# Side-chain swaps in a minibinder against a MoaD-related protein

The target is a bacterial molybdopterin cofactor biosynthesis MoaD-related C-terminal domain-containing protein.

Target sequence: MCYQSEEVHAIPLWLLREYLKDLGGTADDEHTVVGEGWTAKLIQLRPKEVGSLRVGQVKVAFSGRSEAISQLRTQFHKKTIRAGA

Starting binder sequence: MREEAVEVVDLLIRIVKKEGKYSSDVLMALYTLKRAAKSGSKEEIIEAFDRVLSVAMKGGYEALASYVHQALYMVEKDNEEGLRSFAEELKSLV

Predicted starting complex, target first:
């Protein structure tokens, strides 16, 4: 039984895929990145458009070994949250 | 690549000013980023981008944050072509 978790980001799907590849993943297809002990699936969501700037949300579904996902998410959140202030 | 990064930041400032819904903290962070893009090191530019992201996310400006994420990544990867293409996209929004 593998561990599973989901999160949503207002970041384009292509960029989330690149972040995951930079963290050691290999793109299995356009929506799937696979790394050591983990798989991440990217699901495009489409919220209502507000203003002239456009943003869709993307669901990232992690599955795999609990410790591998925990380590991945720590590094992934440094890219996606970027708490620099 | 410096020229392309400055152009992208300038276009973001124009969009933010035109819409008028953003906090003054957003504009201040963007102007600081513009100064860093014009004369700073890559590390200083990345730090300034991170500050814009922090302010945008804290203010709930998800769309702005998304665009800043894209520009920052292109700068991090020294992706001049990406920045040029992104600038063209932003011009359509001004």
């Amino acid at each position: 039984m593998c561990y599973q978790s989901e999160e949503v980001h207002a970041i384009p799907l292509w960029l989330l895929r690149e972040y995951l590849k930079d963290l050691g993943g290999t793109a299995d297809d356009e929506h799937t990145v696979v790394g050591e002990g983990w798989t991440a699936k990217l699901i495009q969501l489409r919220p209502k458009e507000v203003g002239s700037l456009r943003v869709g949300q993307v669901k990232v579904a992690f599955s795999g070994r609990s410790e591998a996902i925990s380590q991945l998410r720590t590094q992934f959140h440094k890219k996606t949250i970027r708490a620099g202030a | 690549m410096r020229e392309e990064a400055v152009e992208v930041v300038d276009l973001l400032i124009r969009i933010v000013k035109k819409e008028g819904k953003y906090s003054s903290d957003v504009l201040m962070a963007l102007y600081t980023l513009k100064r860093a893009a014009k004369s700073g090191s890559k590390e200083e530019i990345i730090e300034a981008f991170d500050r814009v992201l922090s302010v945008a996310m804290k203010g709930g400006y998800e769309a702005l944050a998304s665009y800043v994420h894209q520009a920052l990544y292109m700068v991090e990867k020294d992706n001049e072509e990406g920045l040029r293409s992104f600038a063209e996209e932003l011009k359509s929004l001004v």

All structures and effects on binding described here come from computational prediction, and none has been measured in a laboratory.

## The target loop around Gly51

The first variant carries Lys21→Gln, in a binder loop where the lysine grazes target Val50 and Gly51. If you make this swap, predicted binding to the target goes up, and the variant becomes the best design so far.

The glutamine only brushes Gly51, and the larger differences lie elsewhere. Binder Glu19 and Leu93 now rest against target Leu53, and binder Glu62 forms a salt bridge with target Lys48. Binder Tyr67 and His69 lose their packing with target Leu53 and Arg82, respectively. The benefit may therefore come indirectly, from a shift in how the binder sits.

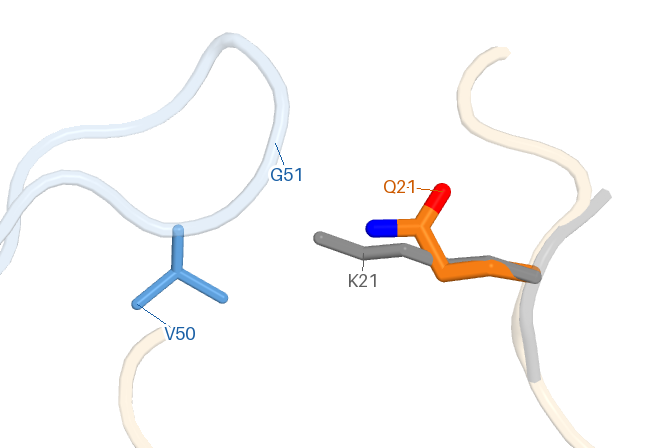
Lys21→Gln beside target Val50 and Gly51, with the old side chain in gray, the new one in orange and target residues in blue. Only one of the repeated predictions is pictured each time, with dashes for its possible hydrogen bonds; only those that persist from model to model count as bonds in the text.

## The target helix around Glu18

Tyr73→Phe removes a hydroxyl from binder helix 4. The tyrosine lies against target Trp14, Leu15, Glu18 and Tyr19, and hydrogen-bonds to Glu18 and Asp22. Predicted binding by this variant resembles that of the best design so far, so Tyr73 stays.

Phenylalanine keeps the packing without the hydrogen bonds, which suggests that the ring does most of the work. Hydrogen bonds often add little when the same groups could bond to water instead.

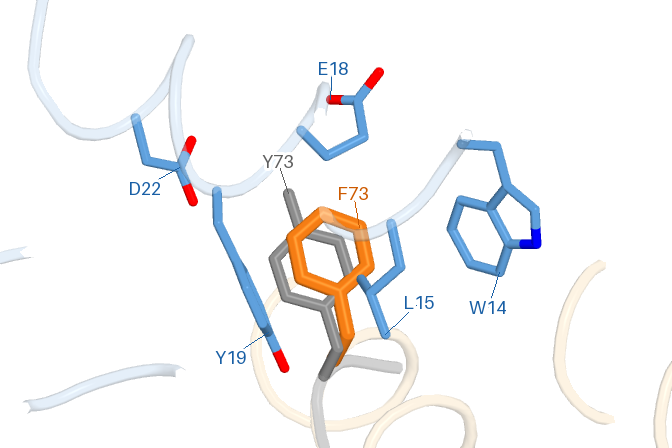
Tyr73→Phe with target Trp14, Leu15, Glu18, Tyr19 and Asp22.

## Charge pairs with target Arg82 and Lys48

Asp50→Glu lengthens an acidic side chain in binder helix 3 that forms a salt bridge with target Arg82. The computed outcome is a complex of about the same stability, and Asp50 is retained.

Glutamate makes the same bridge, while binder His69 adds packing against target Tyr19. The flexible arginine can apparently pair with an acid of either length.

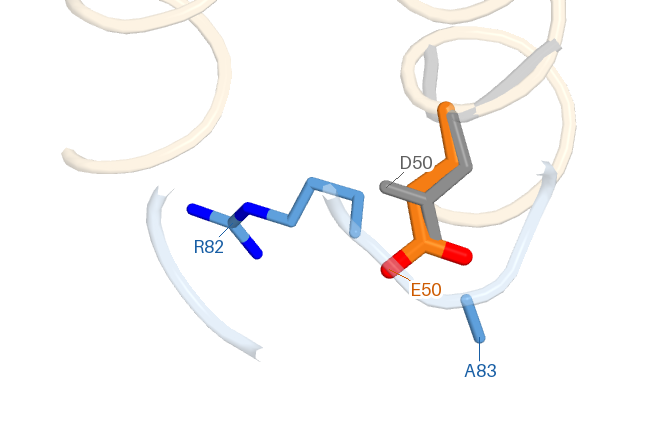
Asp50→Glu near target Arg82 and Ala83.

Glu62→Leu replaces a residue of binder helix 4 that touches target Ala10 and pairs with target Lys48. This swap is expected to leave the binder holding the target just as tightly, and it is not carried forward.

Leucine keeps the Ala10 contact but cannot form the salt bridge. Either that bridge is worth little, or the added nonpolar surface makes up for it.

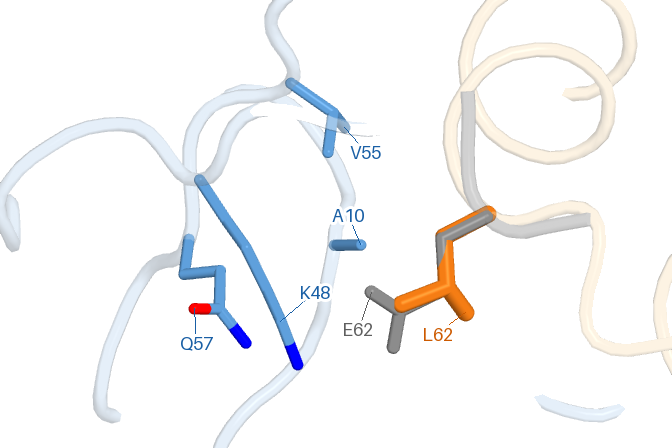
Glu62→Leu among target Ala10, Lys48, Val55 and Gln57.

## The patch at target Ile81 and Arg82

Met57→Trp puts a large ring in binder helix 3, where methionine leans on target Ile81. The modelled grip of this variant on the target loosens, and the swap is dropped.

Despite its size, tryptophan makes only glancing contact with Ile81. Farther away, binder Tyr67 replaces binder Glu19 in packing against target Leu53. The rigid ring probably fits this spot poorly and nudges the binder.

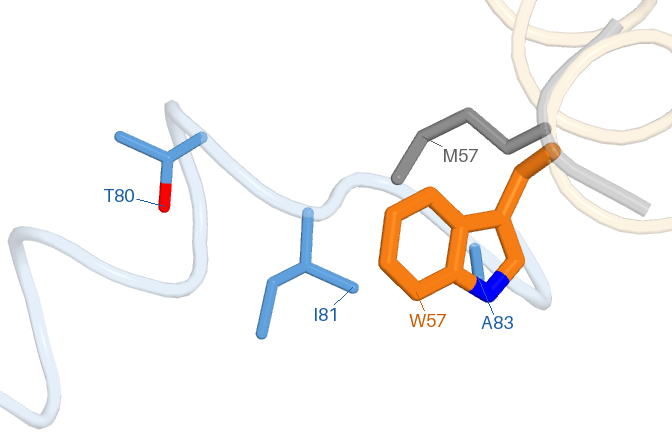
Met57→Trp with target Thr80, Ile81 and Ala83.

Met57→Leu exchanges the same methionine against target Ile81 for a branched side chain. If you make this swap, computed binding goes up, so Leu57 joins Gln21 in the best design so far.

Leucine preserves the Ile81 contact, and binder His69 settles against target Tyr19. That second change also accompanies the neutral Asp50→Glu, so it is unlikely to explain the gain alone. More plausibly, leucine fills the space while giving up less flexibility than methionine.

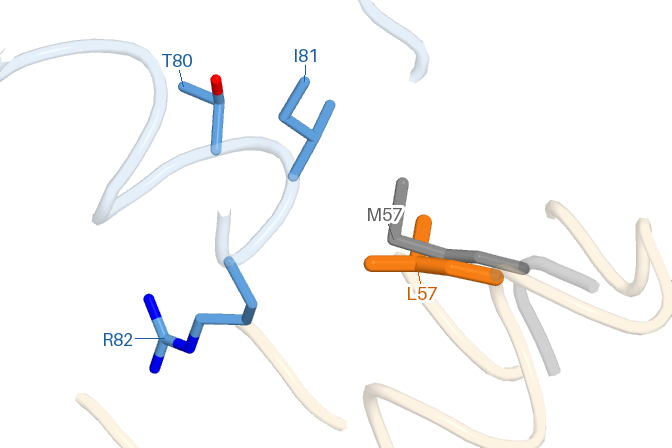
Met57→Leu with target Thr80, Ile81 and Arg82.

Leu72→Gln introduces an amide in binder helix 4, where leucine skims target Arg82. Predicted binding by this variant trails far behind that of the best design so far, and Leu72 stays.

Glutamine both lies against Arg82 and hydrogen-bonds to it, and some packing appears elsewhere. However, binder Leu57 loses target Ile81, and binder His69 no longer packs against target Tyr19. The new bond seems to come at the expense of a more valuable arrangement around it.

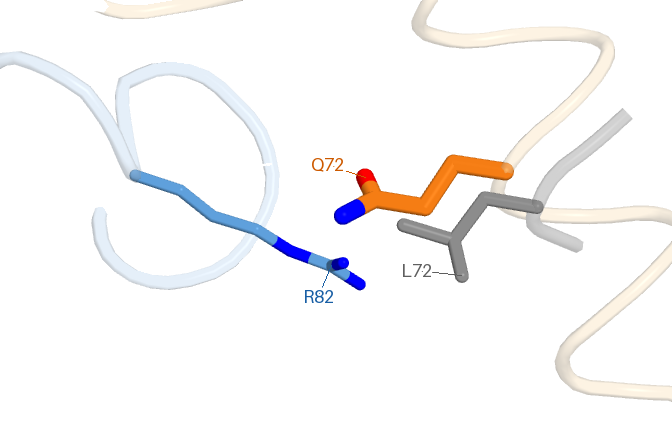
Leu72→Gln next to target Arg82.

## The target loop from Ala10 to Pro12

Ser66→Ile enlarges a residue of binder helix 4 that sits in light contact with target Ala10, Ile11, Pro12 and Val55. The predicted outcome is a strongly destabilized complex, and the swap is discarded.

Isoleucine presses on Pro12, and contacts rearrange across the interface. Some are gained, but binder Leu53, Leu57 and Glu62 lose their packing with target Arg82, Ile81 and Ala10, respectively. The extra bulk may act as a wedge.

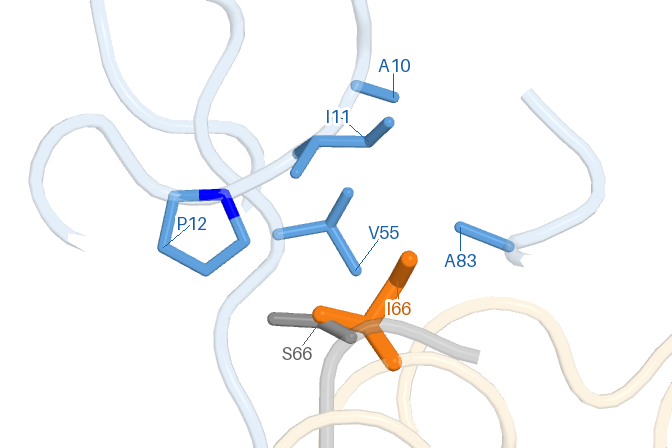
Ser66→Ile among target Ala10, Ile11, Pro12, Val55 and Ala83.

Ser66→Val places a smaller branched side chain where serine brushes those same target residues. This swap is expected to leave the binder holding the target far less tightly, so serine remains.

The prediction gives no reliable placement for this complex, so there are no new contacts to interpret. Even valine may be too wide here, and branching at the beta carbon is also generally awkward in a helix.

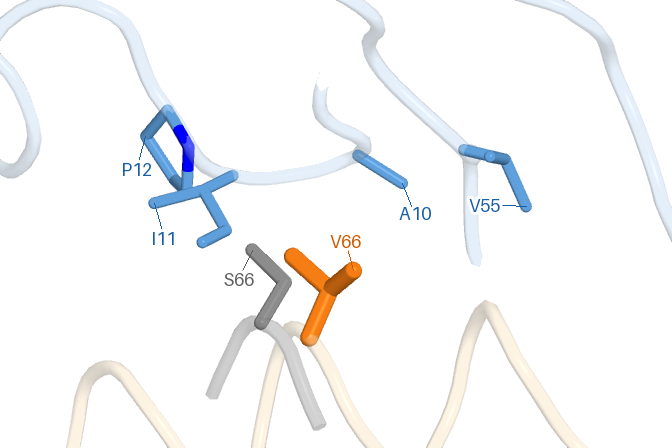
Ser66→Val with target Ala10, Ile11, Pro12 and Val55.

Ser66→Asp brings a negative charge to the serine's place between the target loop and Val55. The computed grip of this variant loosens sharply, and Ser66 is again kept.

Aspartate lies against target Ala10 and Pro12 and hydrogen-bonds to the backbone of target Gly56, while binder His69 loses packing with target Tyr19. Burying a charge may be costly, but all three replacements are larger than serine, so limited room is the simplest shared explanation.

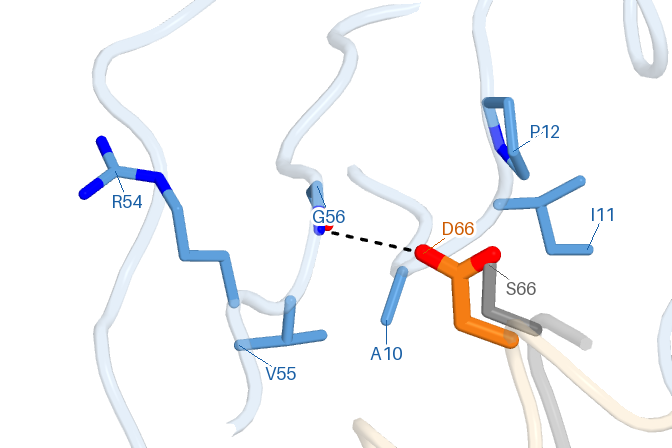
Ser66→Asp among target Ala10, Ile11, Pro12, Arg54, Val55 and Gly56.

Ala65→Ile alters the neighboring binder position, where alanine has no consistent contact with the target. If you make this swap, predicted binding goes up, and Ile65 enters the best design so far alongside Gln21 and Leu57.

Isoleucine just reaches target Ala10, and binder Glu62 gains a hydrogen bond to target Gln57. Meanwhile, binder Gln70 leaves target Trp14, and binder Tyr73 loses its bond to target Asp22. These mixed changes do not clearly explain the gain, though the larger side chain might steady helix 4 within the binder.

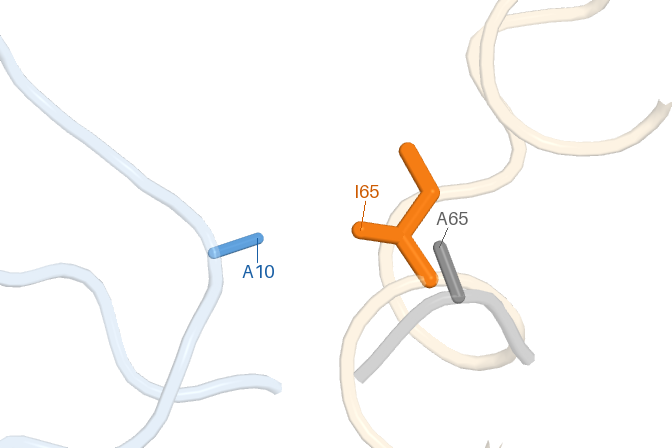
Ala65→Ile beside target Ala10.

## Polar contacts around target Tyr19, Thr80 and Arg82

His69→Leu replaces a ring in binder helix 4 that nestles against target Ile11, Tyr19 and Thr80, hydrogen-bonding to Tyr19 and to the Thr80 backbone. Modelled binding by this variant trails that of the best design so far, so His69 stays.

Leucine retains only the Ile11 contact. Among other shifts, binder Leu57 moves from target Ile81 to Ala83, and binder Glu62 loses target Ala10 and Gln57. Histidine probably suits this partly polar site because it can pack and hydrogen-bond at once.

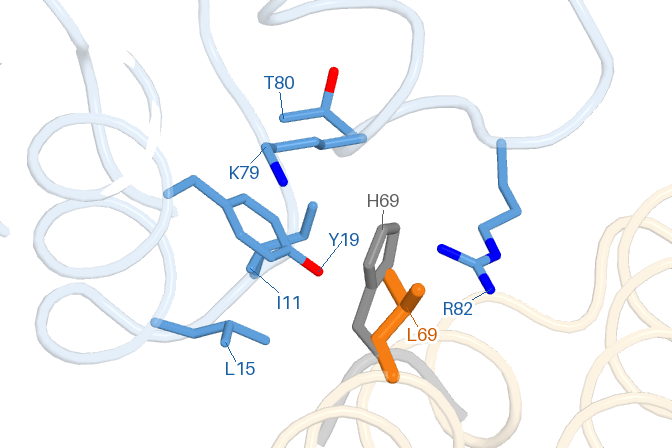
His69→Leu among target Ile11, Leu15, Tyr19, Lys79, Thr80 and Arg82.

Asp50→Tyr puts a neutral aromatic ring in place of the binder acid paired with target Arg82. The computed outcome is a much less stable complex, and the swap is rejected.

Tyrosine rests on target Ile81, and the salt bridge disappears. Binder Leu53 also shifts from Arg82 to Ile81, and binder His69 loses its bond to the target Thr80 backbone. Since glutamate is tolerated here, the negative charge likely matters, although the ring's bulk may add to the penalty.

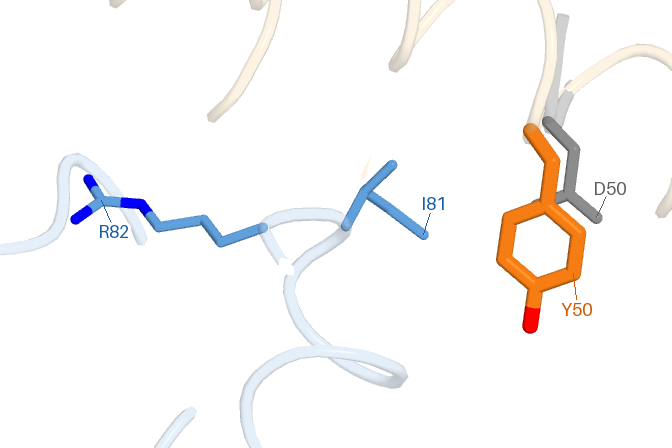
Asp50→Tyr with target Ile81 and Arg82.

Leu72→Glu places an acid where the binder's leucine lightly touches target Arg82. This swap is predicted to leave the binder holding the target less tightly, and it is not kept.

No salt bridge forms, and glutamate makes no lasting contact with the target at all. Together with the glutamine variant, this suggests that position 72 prefers a nonpolar side chain, perhaps to support the binder's own packing.

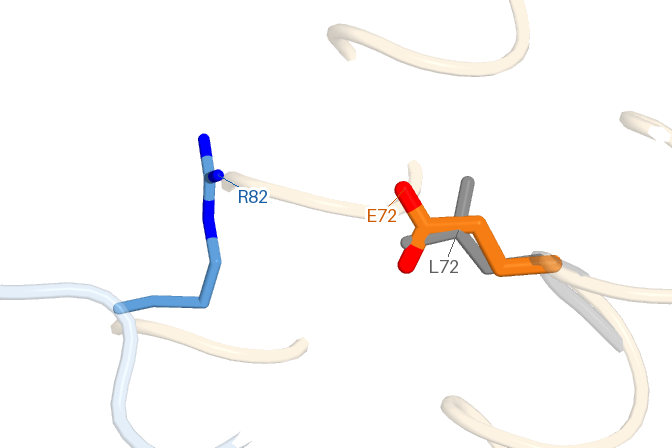
Leu72→Glu next to target Arg82.

## The target strand at Leu53

Ile15→Val shortens a side chain in binder helix 1 that grazes target Leu53. The predicted grip of this variant neither tightens nor loosens, and Ile15 remains.

Valine makes the same faint contact, so the missing methyl group seems to contribute little.

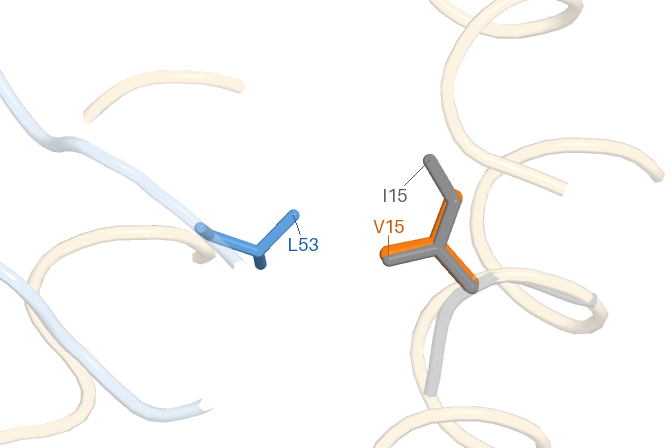
Ile15→Val beside target Leu53.

## Binder helix 3 and the target backbone from Thr80 to Arg82

Leu57→Gln gives a polar tip to the binder residue resting on target Ile81. If you make this swap, modelled binding goes down, so Leu57 is retained.

Glutamine still lies against Ile81 and adds hydrogen bonds to the backbone of target Thr80 and Arg82. These probably fail to repay the cost of stripping water from the amide. Taken together, the variants at this position point to a nonpolar side chain of moderate size.

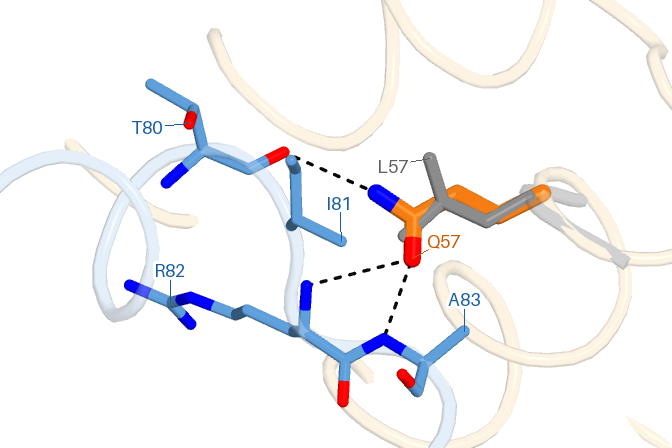
Leu57→Gln with target Thr80, Ile81, Arg82 and Ala83.

Leu53→Tyr changes the binder's own Leu53, which lies against target Arg82. Predicted binding by this variant falls far short of that of the best design so far, and the leucine stays.

Tyrosine contacts target Ile81 and Arg82 and hydrogen-bonds to the backbone of Thr80 and Ile81. However, binder Leu57 loses Ile81, and binder Glu62 loses its bond to target Gln57. The ring appears to make its contacts by crowding out a better-fitting neighbor.

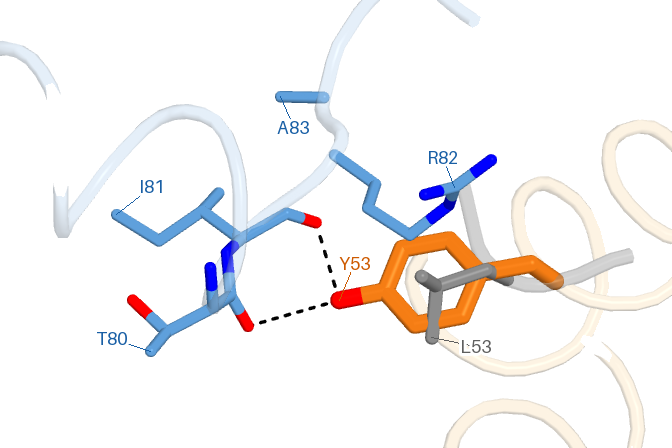
Binder Leu53→Tyr with target Thr80, Ile81, Arg82 and Ala83.

## The whole interface

The best design overall combines Lys21→Gln, Met57→Leu and Ala65→Ile. It is predicted to bind far better than the starting design, and its interface is modelled with confidence.

Final binder sequence: MREEAVEVVDLLIRIVKKEGQYSSDVLMALYTLKRAAKSGSKEEIIEAFDRVLSVALKGGYEALISYVHQALYMVEKDNEEGLRSFAEELKSLV

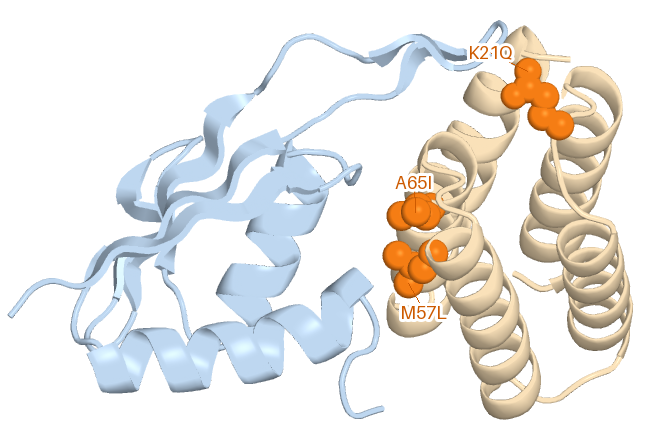
The final complex, with the target in pale blue, the binder in pale orange and the side chains that differ from the start as orange spheres.

The predictions favor a binder that fits closely around target Thr80, Ile81 and Arg82. On the binder, that means an acid at position 50, moderately sized nonpolar residues such as leucine at 53, 57 and 72, and histidine at 69 to link target Tyr19 with the Thr80 backbone. They also favor a small serine at 66, isoleucine at 65 and glutamine at 21, although these hardly touch the target.

Either tyrosine or phenylalanine serves at binder position 73, against the target helix, and positions 15 and 62 tolerate the swaps tried. Binder Glu19, Gln70, Met74, Lys77 and Leu93 complete the modelled interface, meeting target Ser52, Pro12, Trp14, Asp22 and Leu53, respectively, but no variant tests them.

The predictions argue against extra bulk at binder position 66, large aromatic rings at 50, 53 or 57, and polar replacements at 57 or 72, even when such swaps add hydrogen bonds to the target.